# Nanobody designs against a MoaD/ThiS family protein

The target is a MoaD/ThiS family protein from the Nitrospinae/Tectomicrobia group: MKIQLRLYADFEEKMPSTLEEDGSASIEFEKGAEVKDILDRYKISYEDAYVILLNGRHAKKETLLIEGAELCIFPPVVGG

The starting nanobody, numbered sequentially along its chain: EVQLVESGGGLVQAGGSLRLSCVASGITIRHSILAWYRQPPGNERDWVATIFQDWLAYADSVKGRFTVSRDNAKNTLYLQMNSLEPEDTATYYCWDIYHDIWGQGTLVTVSS

The two are predicted to dock like this:
Amino acid sequence: MKIQLRLYADFEEKMPSTLEEDGSASIEFEKGAEVKDILDRYKISYEDAYVILLNGRHAKKETLLIEGAELCIFPPVVGG
Amino acid sequence: EVQLVESGGGLVQAGGSLRLSCVASGITIRHSILAWYRQPPGNERDWVATIFQDWLAYADSVKGRFTVSRDNAKNTLYLQMNSLEPEDTATYYCWDIYHDIWGQGTLVTVSS
């Protein structure tokens, strides 16, 4: 399956080297993968994945990925 | 005191429009991730829309009918609801996801 990945703020340095014009990356995973499988691949701790959006909807690390979905991952709010 | 307060709900006929407001106090919403959810009678809260900076997303059931926006100077999140249907009947909640604060909700009833 393919998804569009966006890693924000301090996670941006973990993005793949090949990016789309909008700054997202198309990545492939096995059918049935969860958000946590992406966190594991990009070495993002589950506590650091503070806000997760799948197609704009708030999601959890156990949420199943959807073919062609946009996955956005945000670190905790800095300074707060 | 930190809170979000929704307003603008009410009774409207099918095909009508409403504009909901969510006013924040005690926090600034400018850089946060903000969302609208709704809870139909007897059901769980369901996602409606999300806004972060210039990025917008909508549930399929409301695309083309609802528009989310914000006014940073007034610290207010808006939901413009057009072409309302009876299935849109719900209590509407705003959520500031970064601060993890929910409003208390405003009831929208759409009659046929």
């Amino acid at each position: 399956m393919k998804i569009q990945l966006r890693l924000y703020a301090d996670f941006e340095e973990k993005m793949p080297s090949t990016l789309e014009e909008d700054g997202s990356a198309s990545i492939e995973f096995e059918k049935g993968a969860e958000v946590k499988d992406i966190l594991d691949r990009y070495k993002i701790s589950y506590e650091d994945a503070y806000v997760i959006l799948l197609n704009g909807r708030h999601a959890k690390k156990e949420t199943l990925l959807i073919e062609g979905a946009e996955l956005c991952i945000f670190p905790p709010v800095v300074g707060g | 005191e930190v809170q979000l307060v929704e307003s603008g709900g009410g009774l409207v006929q099918a095909g009508g429009s409403l504009r909901l407001s969510c006013v924040a106090s005690g926090i600034t919403i400018r850089h946060s991730i903000l969302a609208w959810y709704r809870q139909p009678p007897g059901n769980e809260r369901d996602w409606v829309a999300t806004i972060f900076q210039d990025w917008l997303a909508y549930a399929d059931s409301v695309k083309g009918r609802f528009t989310v926006s914000r006014d940073n100077a007034k610290n207010t999140l808006y939901l413009q609801m057009n072409s309302l249907e009876p299935e849109d009947t719900a209590t509407y909640y705003c959520w500031d996801i970064y601060h993890d604060i929910w409003g208390q909700g405003t009831l929208v009833t759409v009659s046929s």

All structures and effects on binding described here were predicted by computer, not measured in a laboratory.

## Design 1: Binder positions 52 and 98

With glycine in place of Phe52 in CDR2 and lysine in place of Tyr98 in CDR3, the nanobody's predicted engagement with the target faded sharply. Phe52 had rested against the target's Tyr8 and Phe74. Tyr98 had leaned on the target's Tyr50 and Phe74, hydrogen-bonding to the backbone of Pro75 and, through its own backbone, to Tyr50. The variant could not be placed reliably. Stripping two rings from an aromatic patch was the likely cause, though their shares could not be separated.

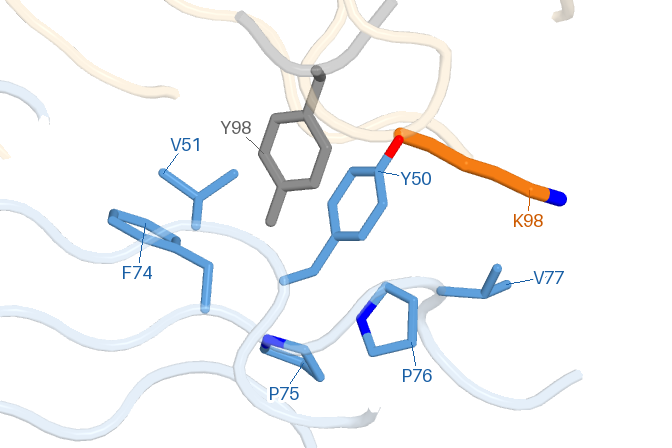
Lysine in place of Tyr98, with the old side chain gray, the new one orange, and target residues including Tyr50, Phe74 and Pro75 blue. Throughout, dashed lines are the polar contacts of just the one model drawn; the discussion ignores those that don't recur across predictions.

## Design 2: Binder position 50

The variant with methionine in place of Thr50 in CDR2, set against the starting design, was predicted to be a far weaker binder. Threonine had made a hydrogen bond to the backbone of the target's Gly56. Methionine is longer and has no hydroxyl, so it may have both lost that bond and crowded the loop. No trustworthy arrangement emerged to check this against.

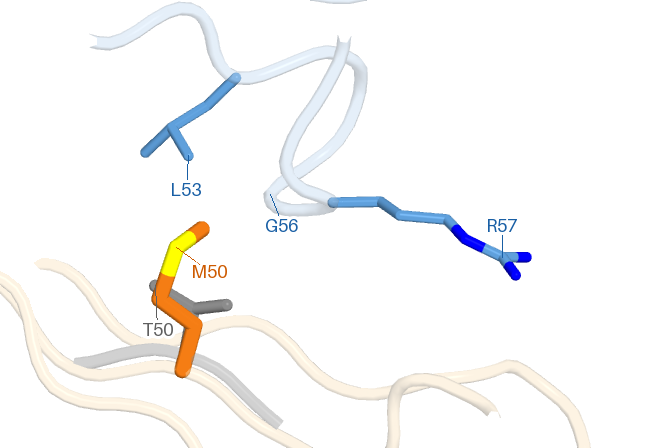
Methionine in place of Thr50, overlaid on the earlier pose beside the target's Leu53, Gly56 and Arg57.

## Design 3: Binder position 98

This design had only glutamate in place of Tyr98. Judged against the starting design, its modelled hold was much looser, and its position on the target was uncertain. Glutamate can accept hydrogen bonds, but it cannot normally donate one to a backbone carbonyl as tyrosine can. Its charge also seemed a poor match for the target's Tyr50 and Phe74.

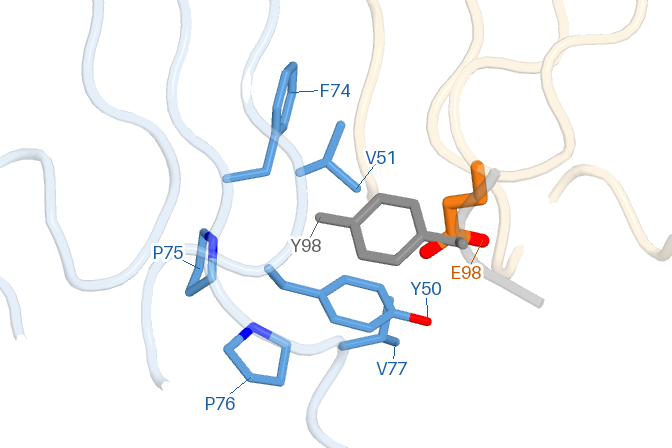
Glutamate in place of Tyr98, near the target's Tyr50, Phe74 and Pro75.

## Design 4: Binder position 52

Serine in place of Phe52, when put into the starting design, shifted predicted binding unfavorably. The model found no convincing way to dock it. A small polar side chain presumably could not cover the target's Tyr8 and Phe74 as the phenyl ring had.

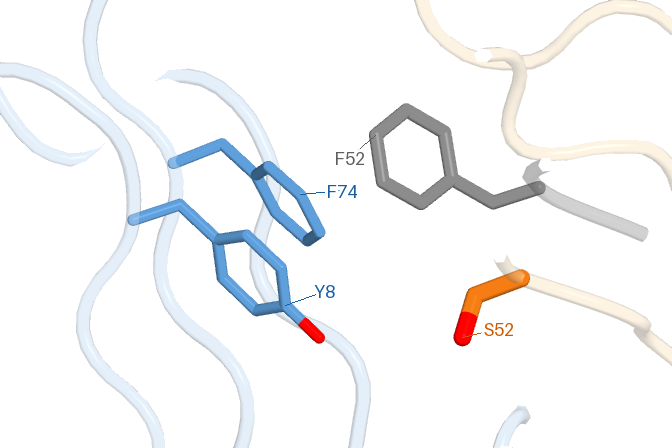
Serine in place of Phe52, with the target's Tyr8 and Phe74.

## Design 5: Binder position 50

The way I read the prediction, isoleucine in place of Thr50 was a large loss for binding. Again the complex was too uncertain to inspect. Isoleucine keeps threonine's branched shape but, like methionine, is bulkier and lacks the hydroxyl. Together the two results suggested that a small hydrogen-bonding side chain belonged beside the target's Gly56.

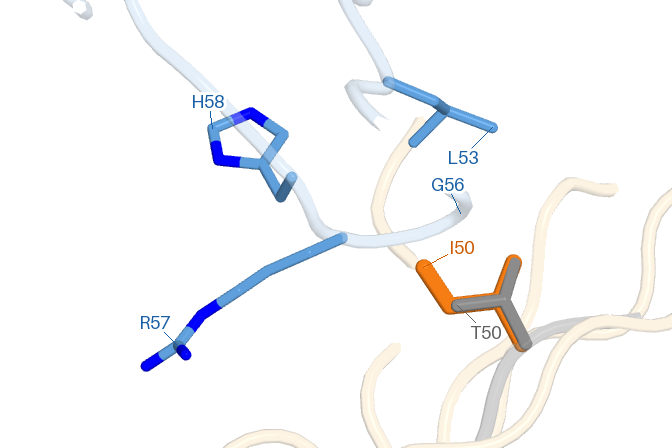
Isoleucine in place of Thr50, overlaid on the earlier pose near the target's Gly56, Arg57 and His58.

## Design 6: Binder positions 56 and 97

With arginine in place of Leu56 in CDR2 and leucine in place of Ile97 in CDR3, predicted engagement intensified. Ile97 had touched the target's Val51, while leucine, which branches farther from the backbone, reached His58 as well. Neither residue at binder position 56 made a lasting contact with the target. The added contact was a tempting explanation, but this design could not assign the credit. Both changes were carried forward.

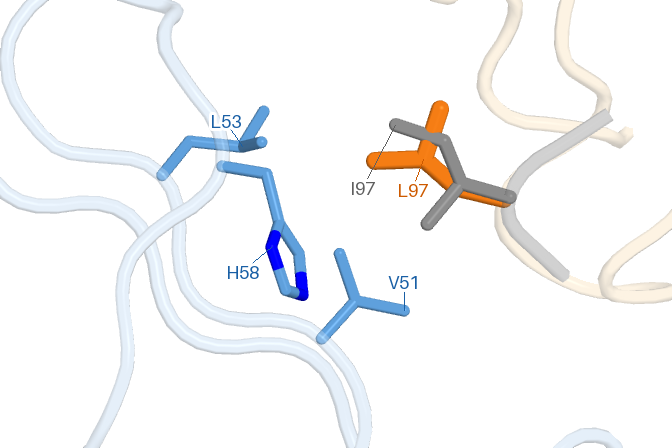
Leucine in place of Ile97, with the target's Val51, Leu53 and His58.

## Design 7: Binder position 98

The variant with valine in place of Tyr98, set against the best design so far, was computed to be a much weaker binder. Tyr98 now lay against the target's Tyr50, Val51, Pro76 and Val77, with both hydrogen bonds intact. Valine left the docking unresolved. Being nonpolar was apparently not enough here without tyrosine's reach, flat ring and hydroxyl.

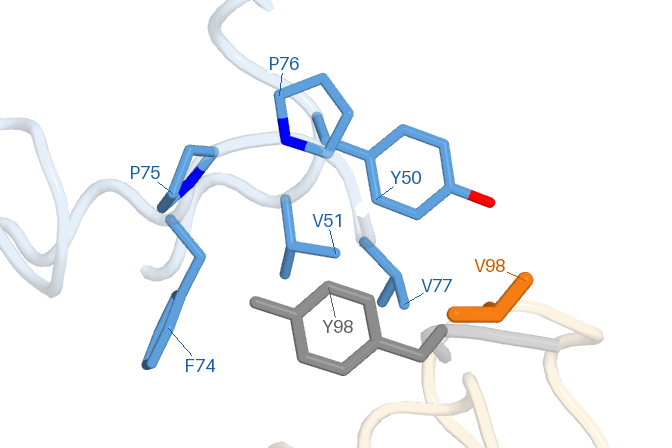
Valine in place of Tyr98, among target residues including Tyr50, Val51, Pro75, Pro76 and Val77.

## Design 8: Binder position 97

Here isoleucine went back in place of Leu97. Judged against the best design so far, the predicted hold was neither firmer nor looser. The contact with the target's Val51 survived and the one with His58 disappeared, so the latter seemed to matter little. That pointed to the binder's Arg56 as the likelier source of the gain in design 6, for reasons the contacts did not reveal. Leu97 stayed.

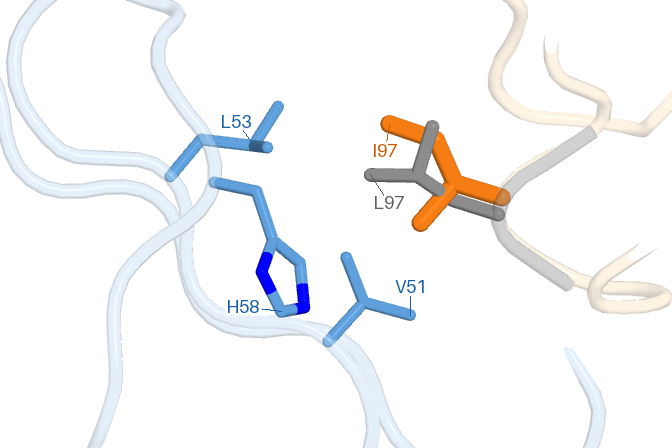
Isoleucine in place of Leu97, beside the target's Val51, Leu53 and His58.

## Design 9: Binder position 57

Tryptophan in place of Ala57 in CDR2, when added to the best design so far, shifted predicted binding favorably. Alanine had only grazed the target's Asn55 and Gly56. Tryptophan settled against Leu53, Asn55 and Gly56 and hydrogen-bonded to Glu70, a site suited to a broad ring bearing an NH donor.

The binder's Trp55 gave up its own contacts with Leu53 and Gly56 and its bond to Glu70, and picked up the target's Arg6. In effect, one tryptophan took over from another, perhaps because position 57 offered a better approach. Trp57 was kept.

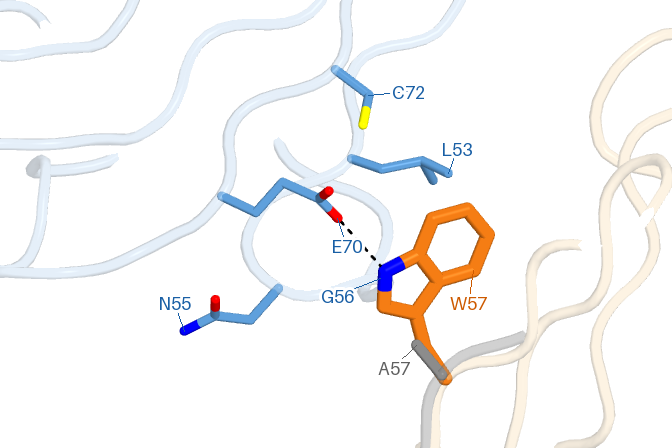
Tryptophan in place of Ala57, with target residues including Leu53, Asn55, Gly56 and Glu70.

## Design 10: Binder position 55

As I see it, serine in place of Trp55 in CDR2 was a predicted gain for binding. The displaced tryptophan had been lying against the target's Arg6 and Tyr8, whereas serine made no persistent contact. Lost contacts do not explain an improvement, but the bulky ring may have been awkward to accommodate once Trp57 held its old site. Ser55 joined the best design so far.

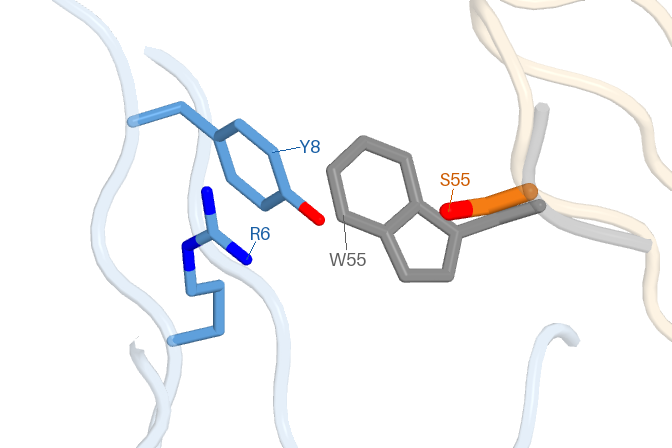
Serine in place of Trp55, near the target's Arg6 and Tyr8.

## Design 11: Binder position 97

With phenylalanine in place of Leu97, modelled engagement with the target faded greatly. The ring kept leucine's contacts with the target's Val51 and His58 and even added Leu53. However, the binder's Trp95 lost touch with His58, and the backbone of Tyr98 lost its hydrogen bond to the target's Tyr50. Phenylalanine was probably too large, gaining a contact by unseating its CDR3 neighbors.

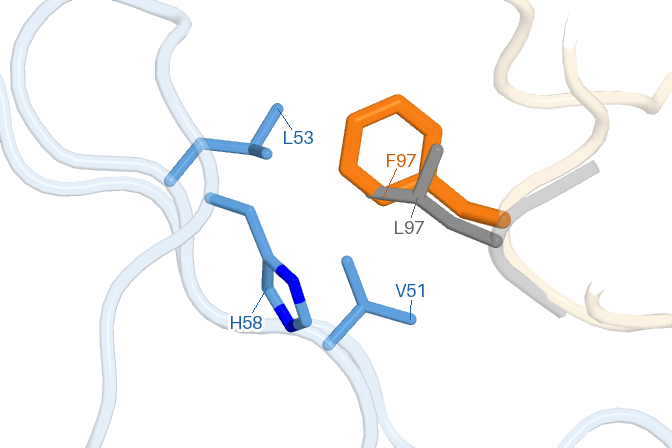
Phenylalanine in place of Leu97, with the target's Val51, Leu53 and His58.

## Design 12: Binder positions 29 and 57

This variant had leucine in place of Ile29 in CDR1 and alanine in place of Trp57. Set against the best design so far, it was predicted to bind far more weakly. Position 29 had no stable contact before or after. Ala57 merely brushed the target's Arg6 and Tyr8, away from the Leu53, Asn55, Gly56 and Glu70 site that tryptophan had filled. That made position 57 the main suspect, although the two changes came together.

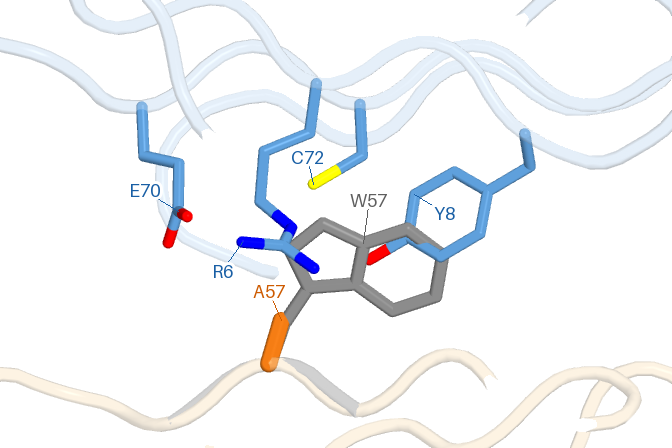
Alanine in place of Trp57, with the earlier binder overlaid on the new pose, near the target's Arg6, Tyr8 and Glu70.

## Design 13: Binder position 57

Alanine in place of Trp57 was then tested alone. Judged against the best design so far, its computed hold was far looser, with no dependable docking, so this change sufficed without Leu29. Earlier designs had tolerated Ala57, but they still had Trp55 to cover the target's Leu53 and bond to Glu70. With serine at position 55, there was presumably no substitute.

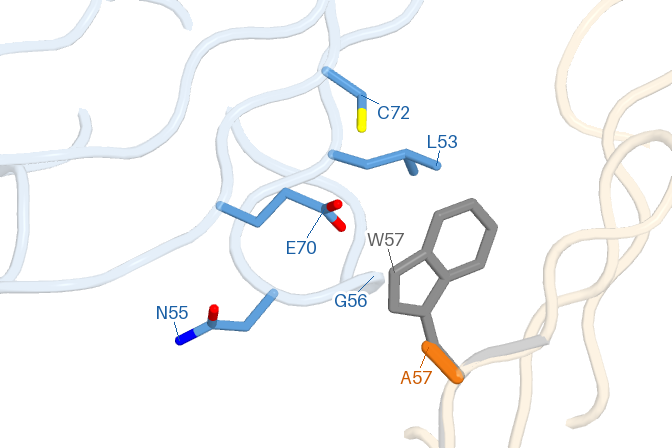
Alanine in place of Trp57, overlaid on the earlier pose by the target's Leu53, Asn55, Gly56 and Glu70.

## Design 14: Binder position 57

Threonine in place of Trp57, when put into the best design so far, shifted predicted binding very unfavorably. Its placement on the target was unclear. Threonine can donate a hydrogen bond, but it was probably too short to reach the target's Glu70 while covering Leu53, Asn55 and Gly56.

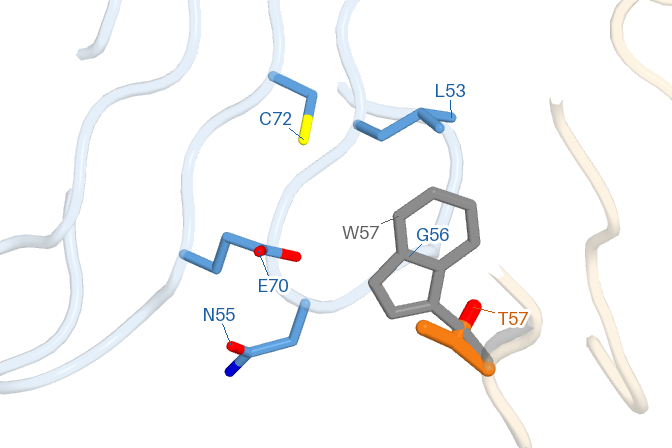
Threonine in place of Trp57, overlaid on the earlier pose near the target's Leu53, Asn55, Gly56 and Glu70.

## Design 15: Binder positions 52 and 97

To my eye, tyrosine in place of Phe52 together with asparagine in place of Leu97 was a large predicted loss. Tyrosine preserved the contacts with the target's Tyr8 and Phe74. Asparagine kept Val51 but lost His58, while the binder's Ile33 gained Leu53. Isoleucine had lost His58 harmlessly, so a polar amide against nonpolar Val51 looked the likelier problem, though this pair alone could not establish that.

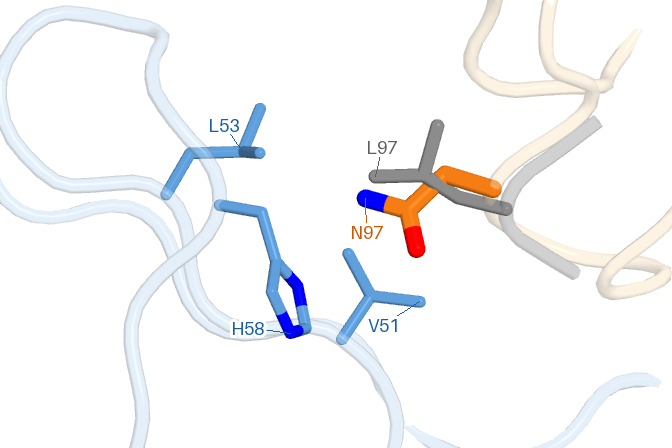
Asparagine in place of Leu97, beside the target's Val51, Leu53 and His58.

## Design 16: Binder position 52

With only tyrosine in place of Phe52, predicted engagement remained steady. Either ring sat against the target's Tyr8 and Phe74, and the hydroxyl added no new contact. This supported the idea that the position needed a ring, and implicated Asn97 in the previous result. Phe52 was retained.

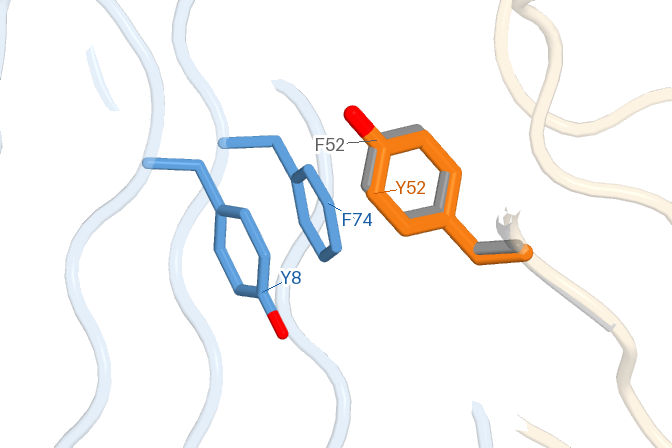
Tyrosine in place of Phe52, with the target's Tyr8 and Phe74.

## Design 17: Binder position 33

The variant with valine in place of Ile33 in CDR1, set against the best design so far, was predicted to be an equivalent binder. Valine kept the contacts with the target's Val51 and Phe74, and both it and the binder's Thr50 now touched Leu53. Either branched nonpolar side chain seemed adequate, and the extra contacts brought no clear benefit. Ile33 stayed.

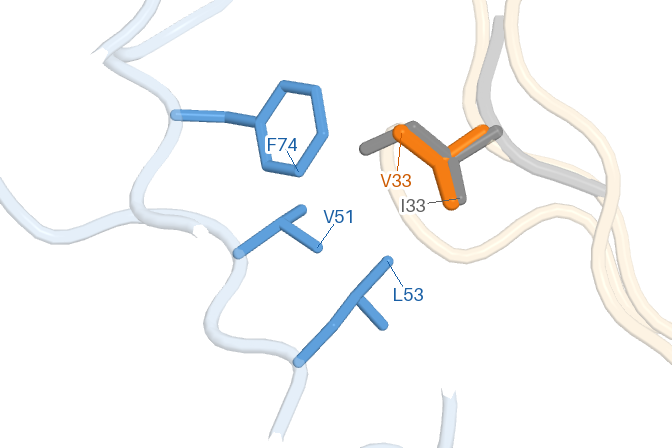
Valine in place of Ile33, near the target's Val51, Leu53 and Phe74.

## Design 18: Binder positions 97 and 98

This design combined phenylalanine in place of Leu97 with leucine in place of Tyr98. Judged against the best design so far, its modelled hold was much looser. Phe97 again added the target's Leu53 to Val51 and His58. Leu98 touched only Val77, losing Tyr50, Val51, Pro76 and both hydrogen bonds. Phe97 had been very damaging alone, so leucine's share was uncertain, but it clearly offered no rescue.

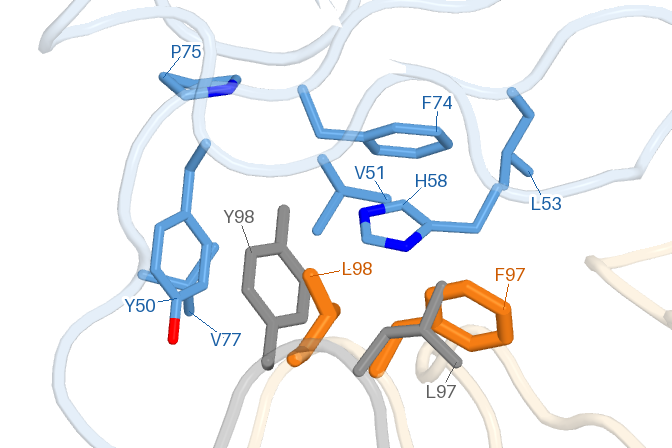
Leucine in place of Tyr98 and phenylalanine in place of Leu97, among target residues including Tyr50, Val51, His58 and Val77.

## The best design and what the target wants

Design 10 was the best overall, with a confidently modelled interface and far better predicted binding than the start. It carried serine in place of Trp55, arginine in place of Leu56, tryptophan in place of Ala57 and leucine in place of Ile97.

Its sequence: EVQLVESGGGLVQAGGSLRLSCVASGITIRHSILAWYRQPPGNERDWVATIFQDSRWYADSVKGRFTVSRDNAKNTLYLQMNSLEPEDTATYYCWDLYHDIWGQGTLVTVSS

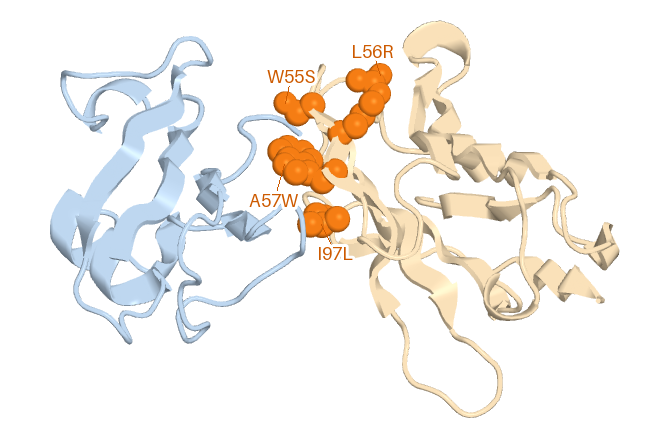
The whole final complex, with the target pale blue, the binder pale orange and the side chains that differ from the start as orange spheres.

The predictions favored three aromatic anchors on the binder. Tyr98 lay along the target's Tyr50, Val51, Pro76 and Val77, bonding to Tyr50 and the Pro75 backbone. Phenylalanine or tyrosine at position 52 covered the target's Tyr8 and Phe74. Trp57 covered Leu53, Asn55 and Gly56 and bonded to Glu70.

Around these, they favored threonine at binder position 50 for the bond to the target's Gly56 backbone, leucine or isoleucine at 97 against Val51, and isoleucine or valine at 33 against Val51 and Phe74. Ser55 and Arg56 belonged to the preferred design despite making no steady contact. The binder's Trp47, against the target's Gly56 and Arg57, and Trp95, against His58, completed the interface but were never varied.

The predictions argued against shrinking the anchors, putting a charge at 98 or a larger nonpolar residue at 50, or keeping Trp55 alongside Trp57. At 97, they disfavored phenylalanine and probably asparagine too. An extra contact was not worth having when it came at the expense of a neighbor's fit.